The target is profilin from Tritrichomonas foetus.

Target sequence: MSWVAYLAPIEQVSAGSAIISQQGAHCGHKGDWKANQAEEVNYANIFKNPSSYAGQSLTFGGKKFMVNRALDDMVMAQAGKEGVILQKSKTVIVCAHYVEGQVAGNVSARVDLVVRQLVDNGC

Starting nanobody, numbered sequentially along the chain: QVQLVESGGGSVQAGGSLRLSCVASGDTYGIAQIGWFRQAPGKEREGVAALHVLLDIPYYADSVKGRFTVSLDNAKNTVYLQMNSLKPEDTALYYCAAPKKAPKDWSDPEAYAYWGQGTQVTVSA

Predicted structure:
């Protein structure tokens, strides 16, 4: 009954996943989650004005990913066949990292599923 | 497919303390709240306390505020109900329960889908 349990659907289709607070504090993760504290704070800051990040970049594990989609509640960034997906609820941000052989659309759908469940639970 | 098991009930004298445990097992995906309910003979089941286990927000019935405390041990998937300053009117069968999603009214038993078997608490004068 923890934040980490919510990541199970994403774990099945991703290389790593995490939940962070709207302030960038780490709540939990699964898999090979390589984002450091500064990177997670930046993910939270993106959602203060996500449209300004279209065509910009973010880093994950020190690697640069180019933002190719930025909506009010969701950001997708890519480096080749590798990607990062961020989606916020009312209180947290659900994050996923996928690699070659994983499908961005499947990961995005599982992130959305988890975010909707968190919203339904007051998060 | 969530299973809840209560333990820690027993007999104590008024003014005593007990700690109840609610261990959750099975598919705990999506469980964000644990509620504690009690039922005395001839009475309806009533809400005692609840905990939003993600946000760490407790709720208490007025009759137990200041005497009872809910807490979570994430490592053990266990929610505790610490009951202090027990009174004879606290005598009841105590249940833990979980809803499919966090309810609008934490104390409404109809909002809870998964129930334990109960643990008896008896407080003698």
């Amino acid at each position: 009954m923890s934040w980490v349990a919510y990541l199970a659907p994403i774990e099945q289709v991703s290389a790593g996943s995490a939940i962070i607070s709207q302030q960038g504090a780490h709540c939990g993760h699964k898999g090979d989650w390589k984002a450091n504290q500064a990177e997670e704070v930046n993910y939270a800051n993106i959602f203060k004005n996500p449209s300004s990040y279209a065509g910009q970049s973010l880093t994950f594990g020190g690697k640069k990913f180019m933002v190719n989609r930025a909506l009010d509640d969701m950001v997708m960034a890519q480096a080749g066949k590798e990607g990062v997906i961020l989606q916020k609820s009312k209180t947290v941000i659900v994050c996923a990292h996928y690699v070659e052989g994983q499908v961005a659309g499947n990961v995005s759908a599982r992130v959305d599923l988890v975010v909707r469940q968190l919203v339904d639970n007051g998060c | 497919q969530v299973q809840l098991v209560e333990s820690g009930g027993g007999s104590v004298q008024a003014g005593g303390s007990l700690r109840l445990s609610c261990v959750a097992s099975g598919d705990t995906y999506g469980i964000a709240q644990i509620g504690w309910f009690r039922q005395a003979p001839g009475k309806e089941r009533e809400g005692v306390a609840a905990l939003h286990v993600l946000l760490d927000i407790p709720y208490y019935a007025d009759s137990v505020k200041g005497r009872f405390t809910v807490s979570l041990d994430n490592a053990k998937n266990t929610v505790y109900l610490q009951m202090n300053s027990l009174k004879p009117e606290d005598t009841a069968l105590y249940y833990c329960a979980a809803p499919k999603k966090a309810p609008k009214d934490w104390s409404d038993p109809e909002a809870y889908a998964y129930w334990g078997q109960g643990t008896q608490v008896t407080v003698s004068a």

All structures and binding outcomes here come from computational prediction, not from laboratory measurement.

## Design 1: position 54

With asparagine in place of Leu54, predicted affinity decreases sharply. In the starting nanobody, this CDR2 leucine lies against the target's Ser2, Trp3, Tyr6 and Cys123. The variant cannot be placed reliably, but a polar amide probably suits this largely hydrophobic patch poorly.

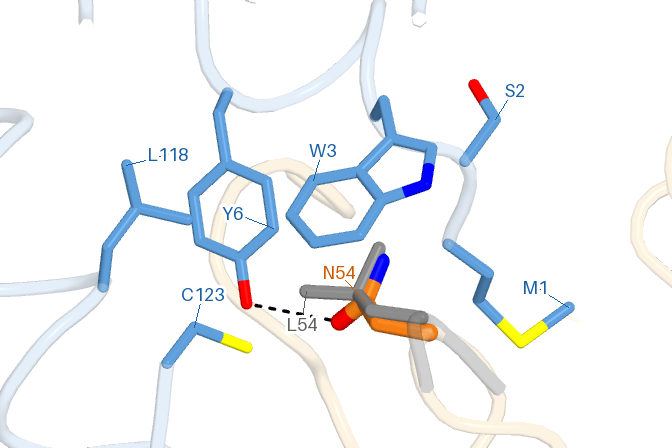
Asparagine (orange) in place of Leu54 (gray), with target residues in blue, including Trp3, Tyr6 and Cys123. Throughout, dashed lines are the polar contacts of just the one model drawn; only those that persist from model to model count as bonds in the text.

## Design 2: positions 55 and 102

Isoleucine in place of Leu55, with glycine in place of Ala102, scores below the running best, still the starting nanobody. Leu55 touches the target's Trp3 and Cys123, while Ala102 in CDR3 rests on the target's Asn121 and hydrogen-bonds to it through its backbone. The new binding mode is uncertain; altered branching or a looser loop could be responsible.

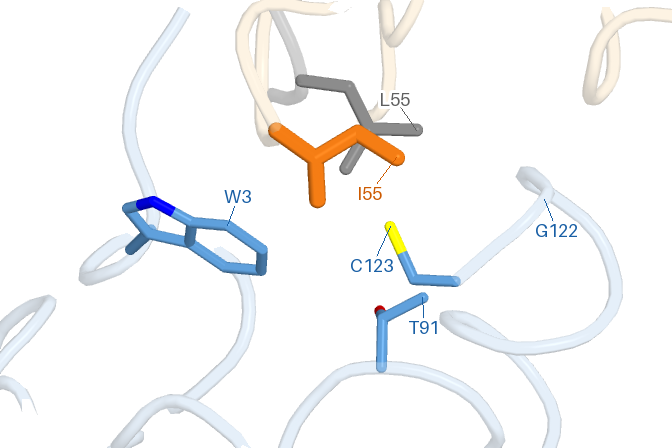
Isoleucine in place of Leu55, near the target's Trp3 and Cys123.

## Design 3: positions 54 and 55

This design carries isoleucine in place of Leu54 and tyrosine in place of Leu55, and is predicted to bind much more weakly. Both leucines meet the target's Trp3 and Cys123. No dependable structure emerges, but the loss suggests that shape matters here as well as hydrophobicity.

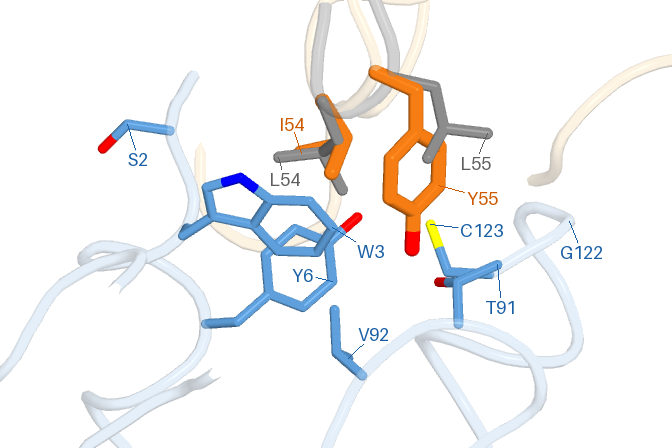
Isoleucine and tyrosine in place of Leu54 and Leu55, overlaid on the earlier pose near the target's Trp3, Tyr6 and Cys123.

## Design 4: position 55

Alanine in place of Leu55 scores far below the running best. Although the pose is unresolved, this lone edit suggests that a methyl group is too short to replace leucine against the target's Trp3 and Cys123.

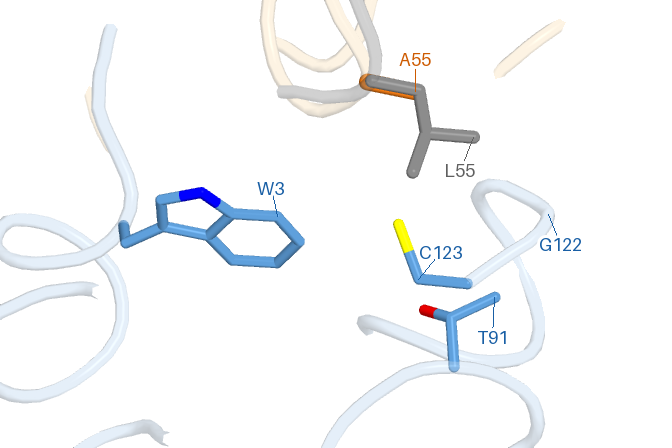
Alanine in place of Leu55, overlaid on the earlier pose near the target's Trp3 and Cys123.

## Design 5: positions 55 and 113

Given arginine in place of Leu55 and lysine in place of Ala113, the nanobody underperforms heavily in silico. Its Ala113, in CDR3, has no consistent contact with profilin, so a charge beside the target's Trp3 is the likelier cause. With two edits and no trustworthy pose, that remains an inference.

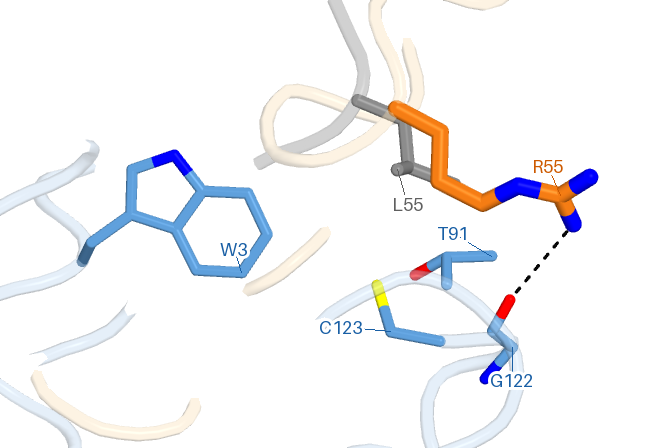
Arginine in place of Leu55, near the target's Trp3 and Cys123.

## Design 6: positions 53 and 102

Predicted affinity decreases with isoleucine in place of Val53 and phenylalanine in place of Ala102. The original residues touch the target's Met1 and Asn121, respectively. Either replacement might fit its site poorly, but the model offers no firm arrangement to tell which.

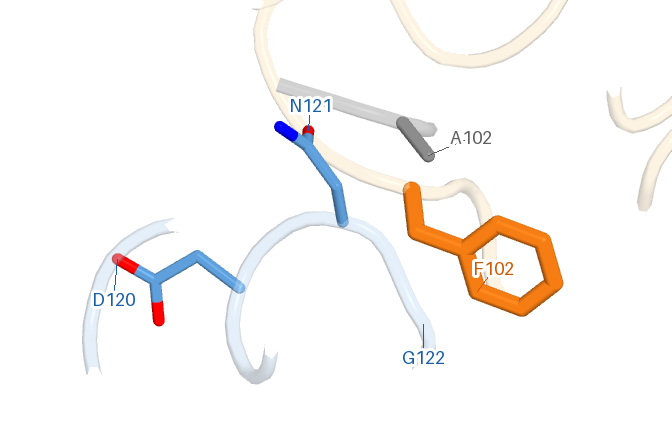
Phenylalanine in place of Ala102, near the target's Asp120, Asn121 and Gly122.

## Design 7: positions 29 and 100

Tryptophan in place of Tyr29, with arginine in place of Lys100, scores far above the starting nanobody. Both edits enter the running best.

In CDR1, Tyr29 lies against the target's Tyr6, Pro9 and Gln117, hydrogen-bonding to the last. Tryptophan gives up that bond but keeps the packing, reaches the target's Val114 and bonds to the backbone of Tyr6. In CDR3, Arg100 only grazes the target's Gln117 and Asn121, much as lysine grazes Asn121.

Elsewhere, the binder's Gly30 gains a backbone hydrogen bond to Gln117, while its Asn77 and Lys101 settle against the target's Met1 and Asp120. The broader indole ring plausibly drives the gain, though the edits are not separated.

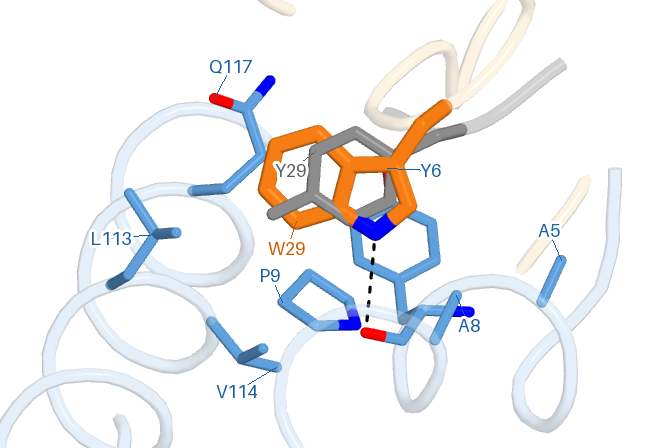
Tryptophan in place of Tyr29, among the target's Tyr6, Pro9, Val114 and Gln117.

## Design 8: positions 30 and 52

Methionine in place of Gly30 and asparagine in place of His52 give much weaker predicted binding than the running best. Gly30's backbone hydrogen-bonds to the target's Tyr6, Gln117 and Asn121, and His52 in CDR2 bonds to the backbone of that asparagine. Either edit could disturb this network, but the variant's contacts cannot be established.

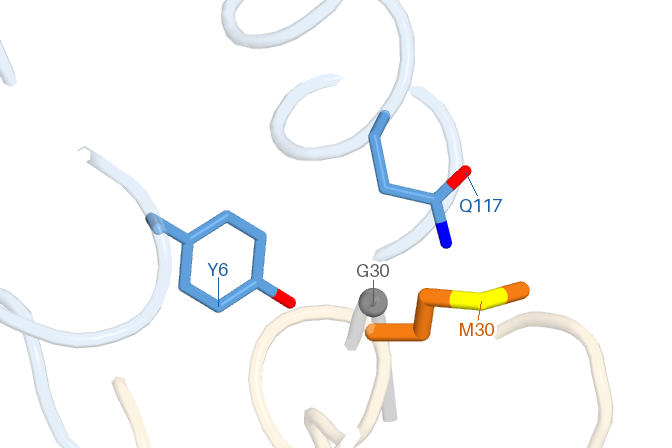
Methionine in place of Gly30, near the target's Tyr6 and Gln117.

## Design 9: positions 29 and 31

With phenylalanine in place of Trp29 and valine in place of Ile31, the design scores far below the running best. Phenylalanine still meets the target's Tyr6, Pro9 and Gln117, but misses Val114 and has no ring donor for the backbone of Tyr6. Val31 touches the target's Met1 and lacks Ile31's backbone bond to Tyr6. The binder's Gly30 also loses its bond to Gln117, and its Asn77 stops packing against Met1, suggesting a wider loosening.

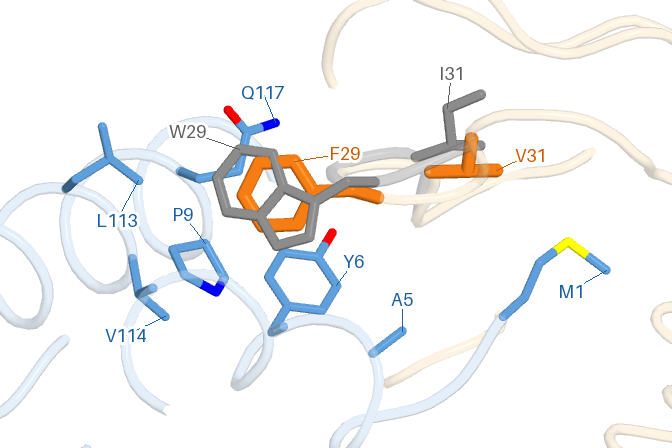
Phenylalanine and valine in place of Trp29 and Ile31, near the target's Met1, Tyr6, Pro9 and Val114.

## Design 10: positions 32 and 102

Lysine in place of Ala32, together with aspartate in place of Ala102, causes a large decrease in predicted affinity. Both alanines rest against the target's Asn121. Lysine might crowd it, or aspartate might repel the target's neighbouring Asp120; without a reliable structure, both ideas are tentative.

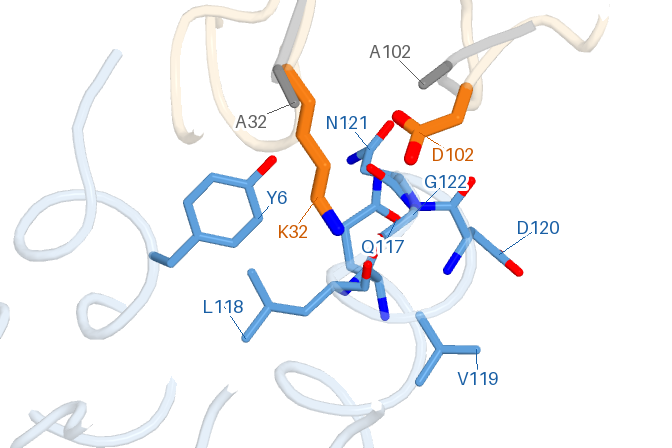
Lysine and aspartate in place of Ala32 and Ala102, overlaid on the earlier pose near the target's Asp120 and Asn121.

## Design 11: positions 30 and 54

A design with lysine in place of Gly30 and phenylalanine in place of Leu54 strongly underperforms the running best in silico. The edits affect both the backbone bonds of CDR1 and the CDR2 packing against the target's Trp3 and Tyr6. The pose is uncertain, though every replacement of Leu54 has now accompanied a large loss.

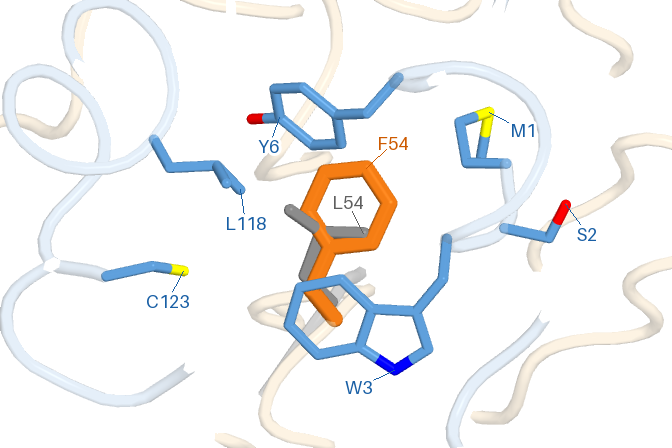
Phenylalanine in place of Leu54, near the target's Trp3, Tyr6 and Cys123.

## Design 12: position 102

With lysine in place of Ala102, the nanobody is predicted to bind more tightly and becomes the running best. Lysine preserves both contacts with the target's Asn121 and adds a backbone-to-backbone hydrogen bond with Asp120, although the framework's Ala24 slips off the target's Met1. The gain belongs to this edit, perhaps through better seating of the loop. A positive charge may suit the acidic neighbour, but no salt bridge appears.

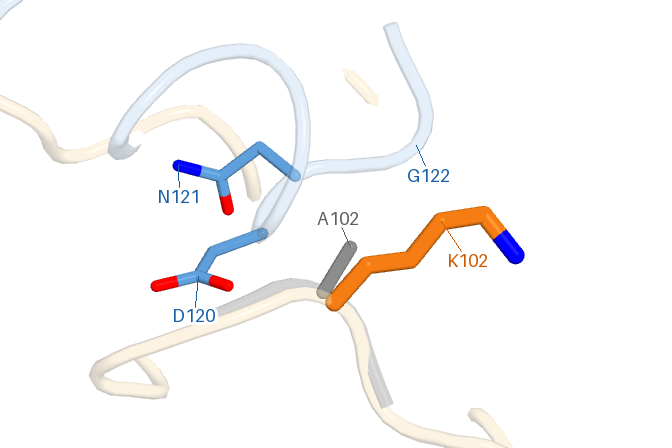
Lysine in place of Ala102, near the target's Asp120, Asn121 and Gly122.

## Design 13: positions 29 and 102

Predicted affinity decreases steeply with tyrosine in place of Trp29 and arginine in place of Lys102. Tyrosine touches the target's Ala5 and bonds to Gln117, but gives up tryptophan's contacts with Leu113 and Val114 and its bond to the backbone of Tyr6. Arginine still lies on the target's Asn121 yet loses both backbone bonds, so charge alone does not seem to preserve them. The binder's Gly30 also loses its bond to Gln117, while its Ala24 returns to Met1.

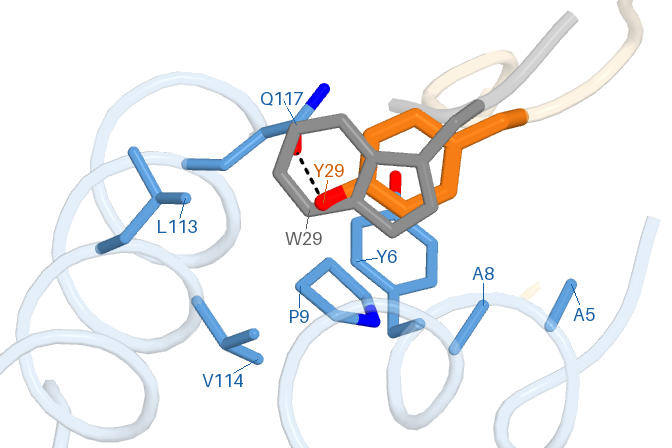
Tyrosine in place of Trp29, among the target's Ala5, Tyr6, Pro9 and Gln117.

## Design 14: positions 30 and 32

Phenylalanine in place of Gly30, with tyrosine in place of Ala32, scores far below the running best. Both original residues contact the target's Asn121, and the variant has no well-defined pose. Both designs that enlarge Ala32 fare badly, hinting at limited room there, though each carries a second edit.

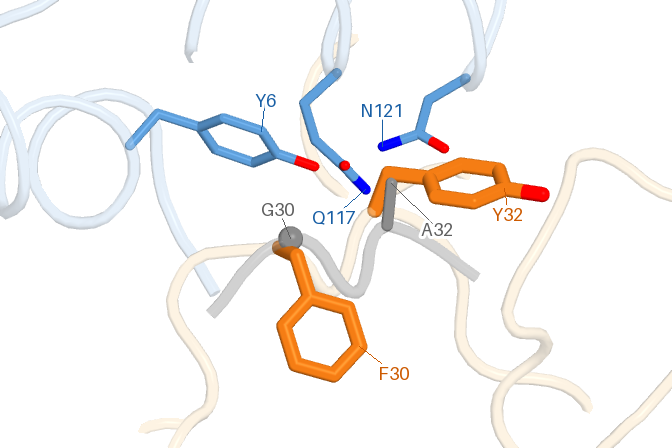
Phenylalanine and tyrosine in place of Gly30 and Ala32, near the target's Tyr6, Gln117 and Asn121.

## Design 15: positions 30 and 108

Carrying tryptophan in place of Gly30 and arginine in place of Asp108, this design outperforms the running best in silico, and both edits are kept. Trp30 retains the backbone bond to the target's Tyr6 and packs against Gln117, giving up glycine's bonds to Gln117 and Asn121. Position 108, in CDR3, makes no lasting target contact with either residue. The binder's Ala24 regains the target's Met1, while Trp29 loses its Tyr6 hydrogen bond and Val114 contact.

The new packing may outweigh these losses, but the contacts do not settle which edit helps. Position 30 can evidently hold a large ring, so the earlier losses there may owe much to the accompanying edits.

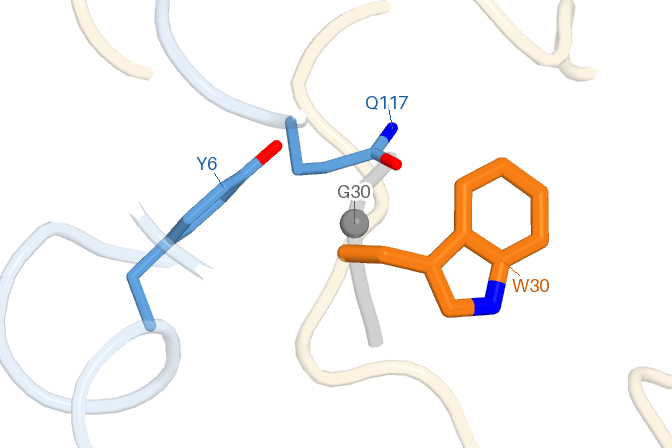
Tryptophan in place of Gly30, near the target's Tyr6 and Gln117.

## What the predictions favor

Design 15 is the best overall, with a confidently modelled interface and much higher predicted affinity than the start. It carries Trp29, Trp30, Arg100, Lys102 and Arg108.

Final sequence: QVQLVESGGGSVQAGGSLRLSCVASGDTWWIAQIGWFRQAPGKEREGVAALHVLLDIPYYADSVKGRFTVSLDNAKNTVYLQMNSLKPEDTALYYCAAPRKKPKDWSRPEAYAYWGQGTQVTVSA

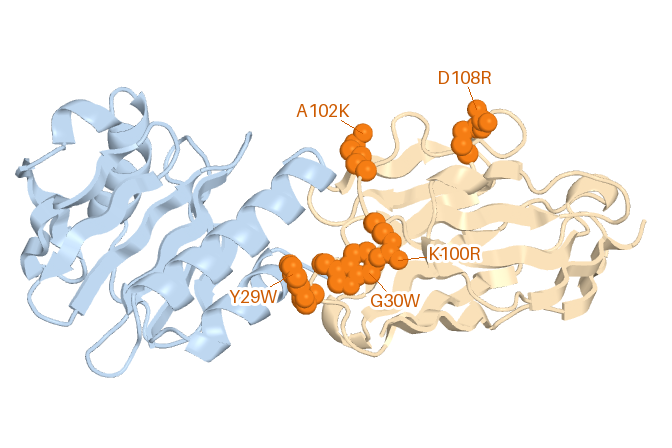
The final complex, with profilin in pale blue, the nanobody in pale orange and side chains that differ from the start as orange spheres.

The predictions favor a binder that grips both ends of profilin's chain. In CDR1, they prefer tryptophan to smaller rings at position 29, covering the target's Tyr6, Ala8, Pro9, Leu113 and Gln117, and accept another at position 30. In CDR2, they favor leucine at 54 and 55, against the patch around the target's Trp3 and Cys123. The binder's Ala24, Ile31, Ile34, Val53 and Asn77 surround the target's Met1.

Near the target's C-terminus, the preferred arrangement keeps a small Ala32 and a hydrogen-bonding His52 beside Asn121, with Lys102 making backbone bonds to Asp120 and Asn121. Arg100's backbone bonds to the target's Gln117, and Lys101 rests on Asp120.

The clearest edits to avoid are a polar amide at 54 and a shortened side chain at 55. On the weaker evidence of paired edits, the predictions also discourage other replacements of these leucines, bulk at 32, and glycine, phenylalanine, aspartate or arginine at 102.